# Designing a minibinder against a Stygiobacter helix-hairpin-helix protein

A leucine sits just beyond a glycine-rich hairpin in our target, a helix-hairpin-helix DNA-binding motif class 1 domain-containing protein from an unclassified Stygiobacter. The binding site runs from this leucine, across neighbouring loops, to the target's first helix.

The target sequence, possibly a single domain: MAVKDSVEKRVASINELLDFGSGKKKVAEIPVPKSLSAVVNINTASVPQLTSLPGIGLKTAENILAYRKKNGKFSRADQLLNIKGVGKAKLAKLREHIKFE

The starting binder, three helices in 69 residues: PIDIEKMMDRVAEIVKKIKDPEKVEELVDQLEDIIDDADDELGDDNDLWPDIKPELVRIILRIRENNNS

Predicted starting complex, target first:
């Protein structure tokens, strides 16, 4: 069995476990974009949208949101260095995938 | 090196433990660590990871939503 097919079956099984626990019929779709699919507005993006960025997981995405709440909108890419989990190497990859509006 | 199938088995086992609400935060932390490690190690070099990461993030968000209800 191909690895992709195995992963898809595992995801479906996990979602069934979560649906059973919640009692909801239809899986609530939380929009999480595929990685590298679009430029992300750092100032408006939700936590799931931030995780589409390379090297940005949920913990880092939440740190970005917290920084935004505390310090206001990002105006420059280098301000992301203030975020735990974002170093110079990650920032270099991120620059092509982010905007500030 | 990270084995994606082994990673998914670990994720499934953690999700099965979510029945215990006292352990939900610990288990979510474990899931987040798995994703961060895979993202750091696989990142741009793996053809499958960009498709898998959104699914794992979605699973965690659903767990947190269920735990808050």

All structures and binding verdicts here come from computation, not experiment. Each design edits the running best, initially the starting binder, and is compared with it.

## 1. E5W, E32A, D40N and E65R

Binder E5 touches target V3, and E32 lies against target L58 and K59. D40 and E65 only graze target K90 and I30, respectively. The calculation finds little difference, and the edits are dropped. W5 spreads along the target's first helix, A32 keeps the old partners, N40 hydrogen-bonds to target K90, and R65 finds no steady partner. Extra contact need not bring a gain.

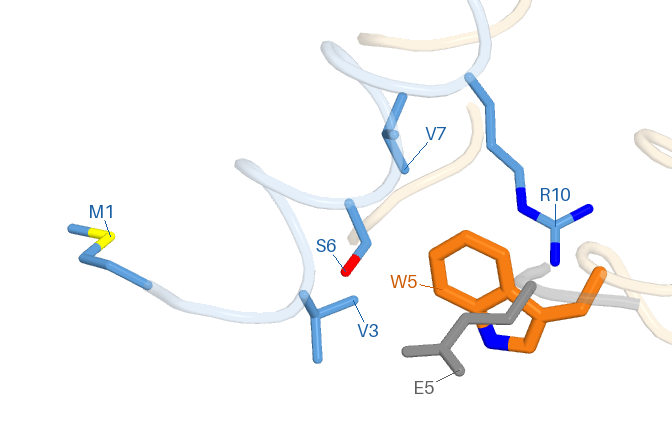
E5W beside target V3, S6, V7 and R10, with the old side chain gray, the new one orange and the target blue. Here and below, any dashes link polar atoms that lie close in one sampled model; the description keeps to bonds found in a majority of the models.

## 2. R62F

R62, in the binder's third helix, hydrogen-bonds to target N15, pairs with D19 and touches L18 and V27. Predicted binding is essentially unchanged, so the starting binder stays. The ring nestles among target L18, S22, K25, K26, V27 and I30, perhaps repaying the lost polar bonds with nonpolar packing.

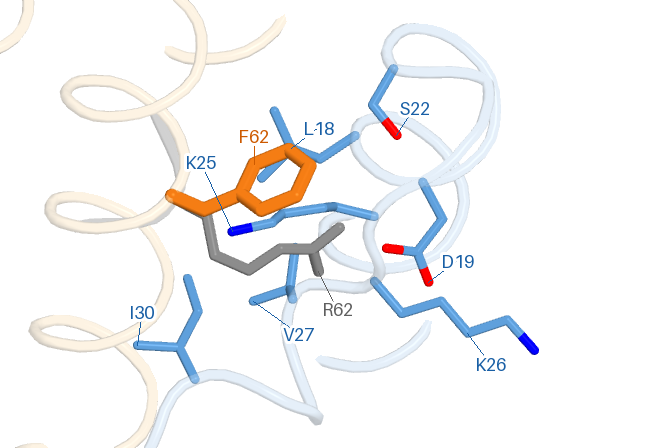
R62F among target L18, D19, V27 and I30.

## 3. D40H

D40, in the binder's second helix, barely reaches target K90. The design performs about equally in silico and is set aside. Histidine makes no steady contact, suggesting that little depends on this position so far.

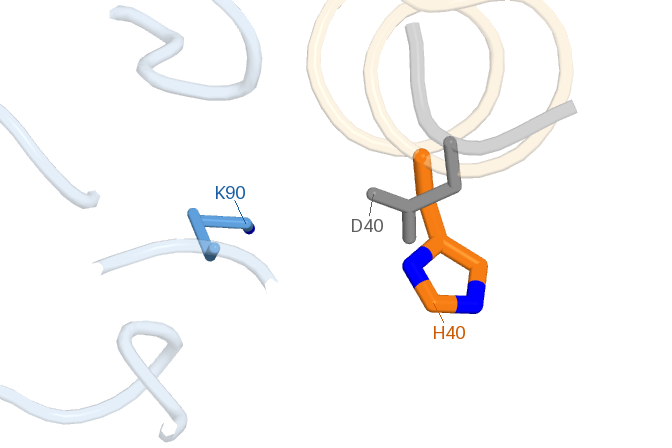
D40H near target K90.

## 4. E32K and R62F

Binder E32 rests on target L58 and K59, while R62 bonds to target N15 and D19. This pair of edits is predicted to strengthen binding and becomes the running best. K32 keeps the packing and adds a salt bridge to target E62; F62 settles as before. Since R62F alone was neutral, the charge reversal probably supplies the gain, alone or together with the ring.

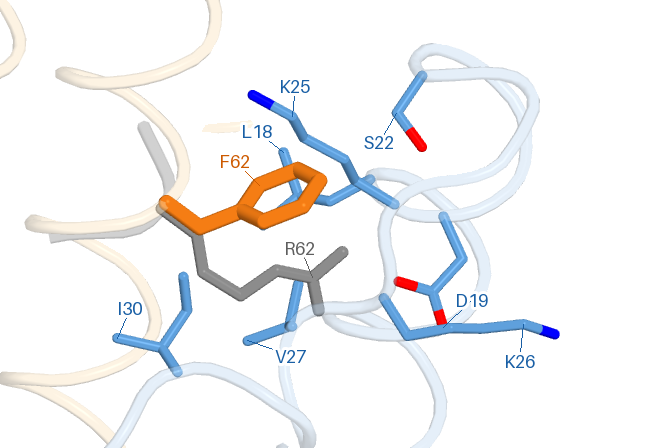
R62F with target L18, K25, V27 and I30.

## 5. A12E and P50V

A12, in the binder's first helix, touches target I14; P50, in the third, has no steady partner. The calculation favors these edits, and both are kept. E12 retains I14 and forms a salt bridge with target R10, while V50 makes a backbone hydrogen bond to target S35. Either could account for the improvement.

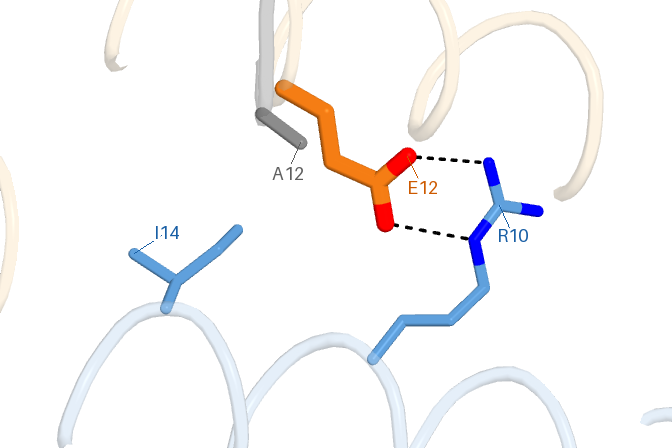
A12E beside target R10 and I14.

## 6. N66R

Near the binder's C terminus, N66 brushes target S22 and K25. The edit is predicted to improve binding and joins the running best. Arginine lies against target S22 and hydrogen-bonds to the backbone of L18. Its length likely brings a donor within reach of a carbonyl at the end of the target helix.

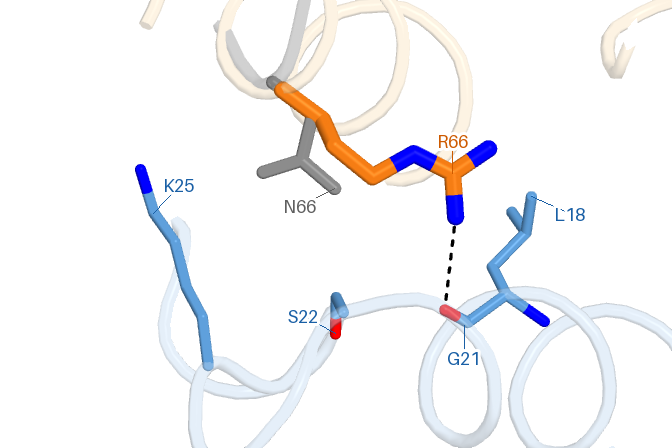
N66R near target L18, S22 and K25.

## 7. R58L and F62L

Binder R58 lies along target V27, A28, I30 and V32, hydrogen-bonding to the backbone of the last two. F62 occupies the neighbouring patch. The design underperforms in silico and is discarded. Binder L58 has no steady contact, and L62 touches only target F20. Leucine offers neither arginine's donors nor the ring's breadth, and either loss may matter.

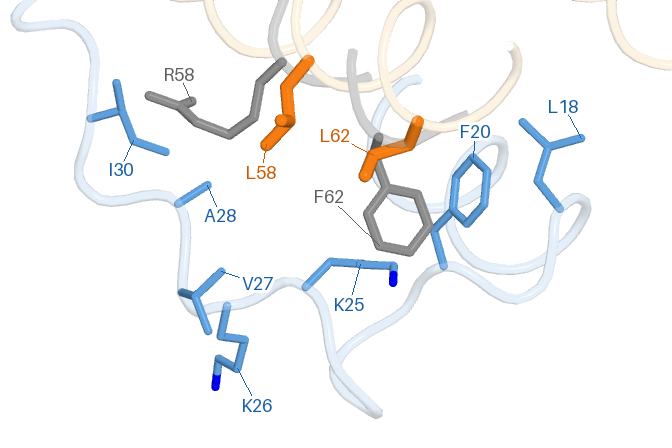
R58L and F62L near target L18, F20, V27 and I30.

## 8. D45V and R58P

D45, in a binder loop, pairs with target K93, and R58 grips the backbone of target I30 and V32. These edits are predicted to weaken binding severely and are rejected. V45 loses the salt bridge, and P58 touches only target V32. Proline may also distort the third helix, though the two effects cannot be separated.

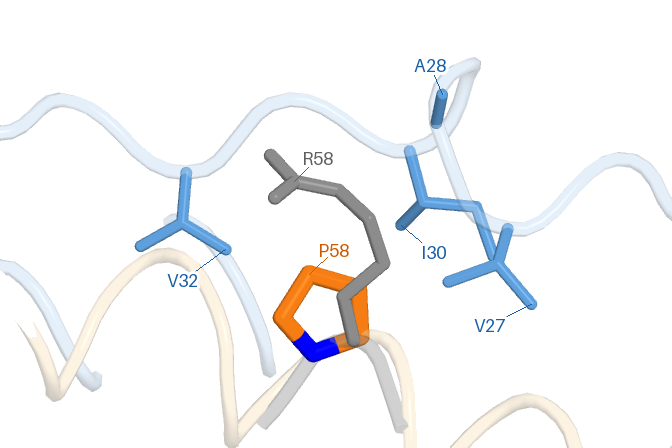
R58P beside target V27, A28, I30 and V32.

## 9. I52L and I60V

Binder I52 rests on target V7, and I60 on target L58. The design outperforms the running best in silico and replaces it. Both new residues keep the same partners. Binder D51 no longer sits close to the like-charged target E8, but the contacts offer no clear explanation.

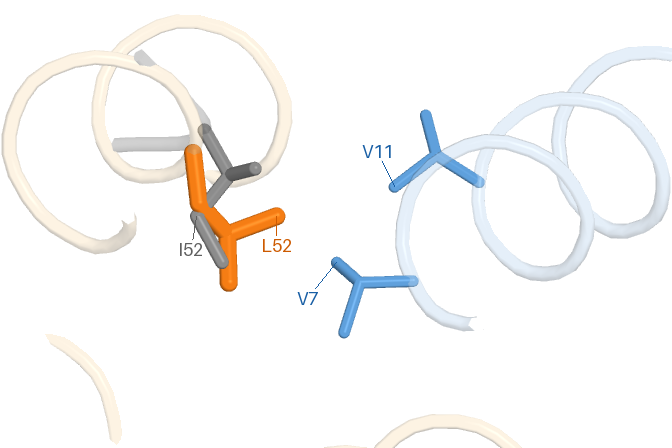
I52L near target V7 and V11.

## 10. I35K and D39Q

Binder I35 skims target G57 and L58, while D39 hydrogen-bonds to the hairpin backbone at target G55 and I56. The calculation strongly disfavors the design, which is dropped. It yields no reliable bound arrangement, so new contacts cannot be read. Both edits make this face more positive, which may suit the hairpin's backbone amides poorly.

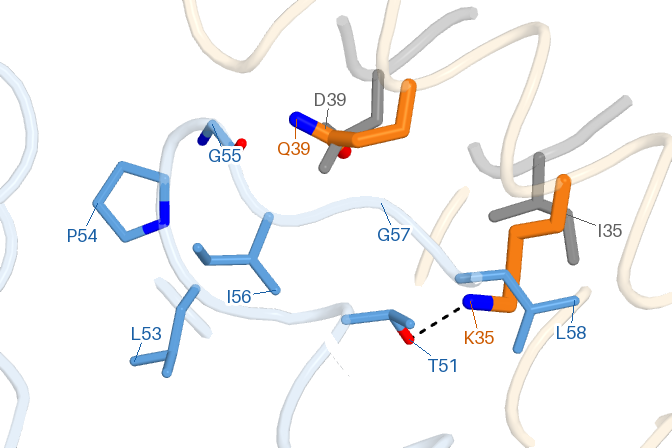
I35K and D39Q by target G55, I56, G57 and L58.

## 11. D36E and D51K

Binder D36 hydrogen-bonds to the backbone of target L58, K59 and T60, and to the T60 side chain. D51 hardly touches target K4. Predicted binding holds level, and the running best stands. E36 preserves most of the bonds, suggesting that either acid can cap this target helix. K51 approaches the like-charged K4 without an evident net cost.

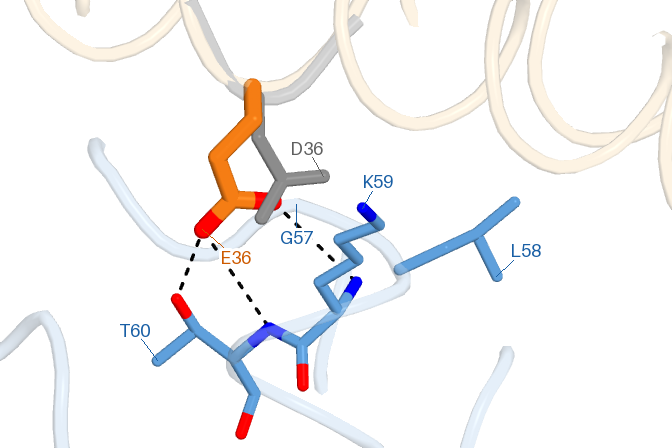
D36E against target G57, L58, K59 and T60.

## 12. E12N and L52R

Binder E12 pairs with target R10 and touches I14; L52 contacts target V7. The edits are predicted to impair binding and are not kept. N12 holds I14 but loses the salt bridge, while R52 brings a charge against the nonpolar V7. Either could be responsible.

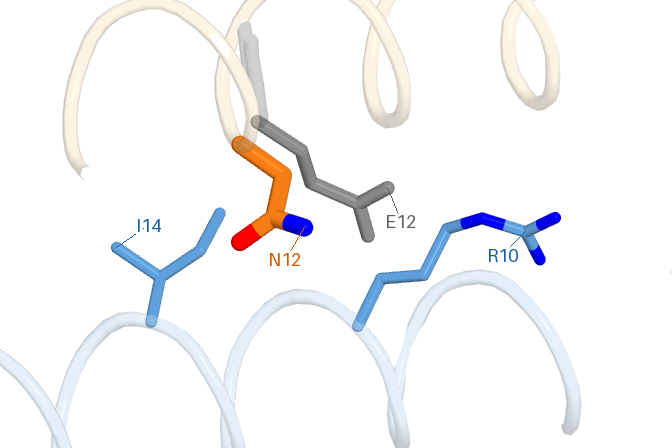
E12N beside target R10 and I14.

## 13. D44W and R66Y

Binder loop residue D44 touches target L36 and P54, and R66 bonds to the backbone of target L18. This design is disfavored by the calculation and discarded. W44 adds contact with target H97, but Y66 gives up the hydrogen bond to lean on target K25. That loss fits the earlier benefit of N66R, although tryptophan may share the blame.

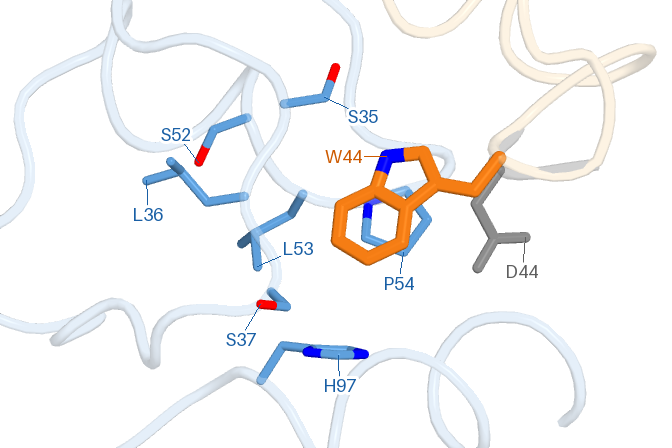
D44W near target L36, P54 and H97.

## 14. K32W

Binder K32 lies across target L58 and K59 and pairs with E62. The edit is predicted to weaken binding sharply, so lysine stays. Tryptophan contacts target T51, G57 and L58, forfeiting the salt bridge. Binder D29 also loses its pairing with target K59, and D36 part of its hold on the hairpin, suggesting that the bulky ring disturbs its neighbours.

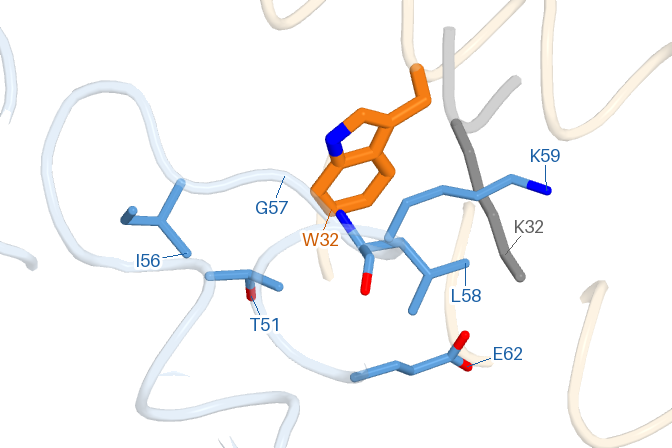
K32W among target T51, G57, L58, K59 and E62.

## 15. I2Y, D51E, R64K and E65W

Binder I2 has no steady partner, and D51 grazes target K4. R64 pairs with target E62, and E65 with target K25. Together the edits are predicted to improve binding, and all are carried forward. E51 forms a salt bridge with target K4, despite nearing E8. K64 keeps its pairing, W65 rests on K25 without the salt bridge, and Y2 remains uninvolved. No single edit can be credited.

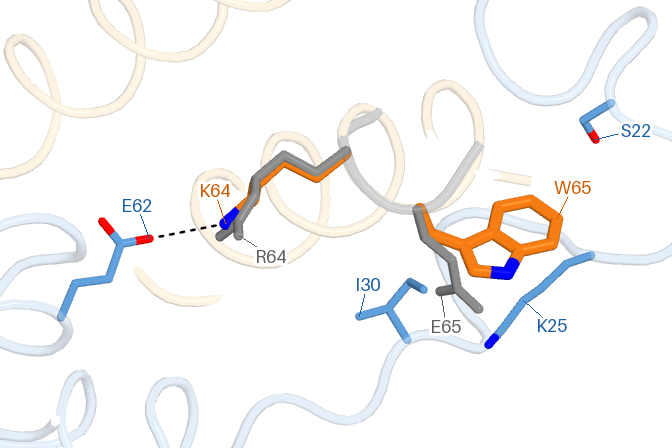
R64K and E65W near target K25, I30 and E62.

## 16. I35V and F62R

Binder I35 lightly touches target G57 and L58, while F62 fills the patch around target L18, V27 and I30. The design underperforms badly in silico and is rejected. V35 barely reaches L58. R62 regains its bonds to target N15 and D19, but neighbouring R58 loses target V27 and A28. Because arginine and phenylalanine were comparable in design 2, the cost may reflect I35V or a dependence on edits made since.

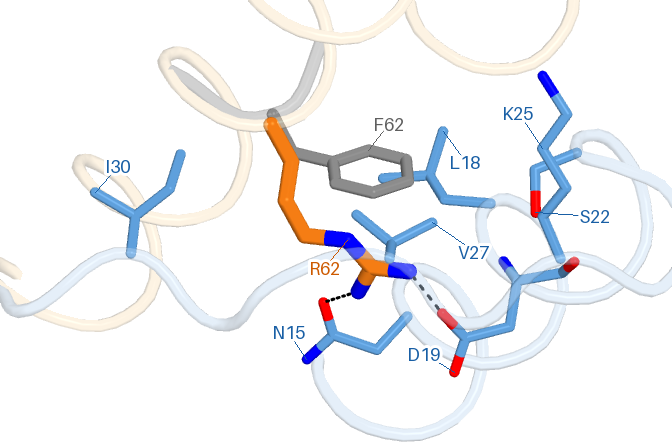
F62R among target N15, L18, D19 and I30.

## 17. L48H, I59N, F62M and R66I

Binder L48 touches target K4 and V7, and I59 touches target I14 and L18. F62 covers the adjoining patch, and R66 bonds to the target L18 backbone. The calculation heavily disfavors this set, and the running best remains. H48 leaves target V7, N59 trades I14 for a hydrogen bond to N15, M62 covers less of the patch, and I66 loses the backbone bond. Positions 59, 62 and 66 all now touch target F20, hinting at a rearranged loop.

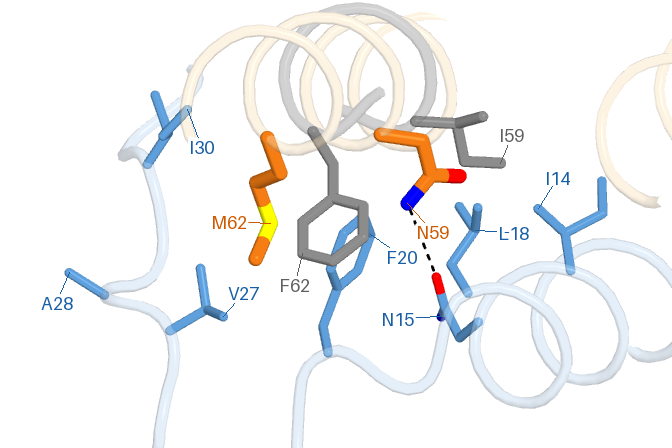
I59N and F62M near target I14, N15, L18 and F20.

## What this target wants

Design 15 is the overall best, with a confidently modelled interface and far better predicted binding than the starting binder.

Its sequence: PYDIEKMMDRVEEIVKKIKDPEKVEELVDQLKDIIDDADDELGDDNDLWVELKPELVRIVLFIKWRNNS

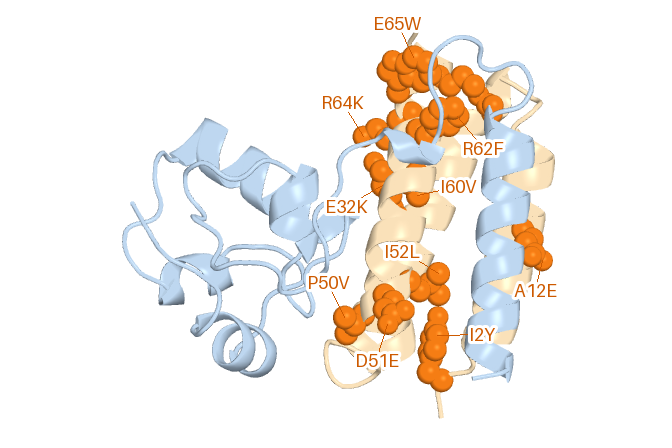
The final complex, with the target pale blue, the binder pale orange and side chains changed from the start as orange spheres.

The predictions favor a nonpolar centre bordered by matched charges. Binder M8, V15, L48, L52, I59 and I63 cover the target's first helix, while V57 and V60 meet target L58. F62 suits the patch around target L18, V27 and I30, although it gives no gain alone. Around this centre, the favored designs place lysine at 32 opposite target E62 and glutamate at 12 opposite target R10.

The target's exposed backbone appears equally important. Binder acids at 36 and 39 engage the hairpin, R58 holds the loop at target I30 and V32, and R66 reaches target L18. The single edits argue most clearly for arginine at 66 and against tryptophan at 32. Combined edits suggest avoiding leucine or proline at 58, polar residues at 52 and 59, and changes around 35 and 39.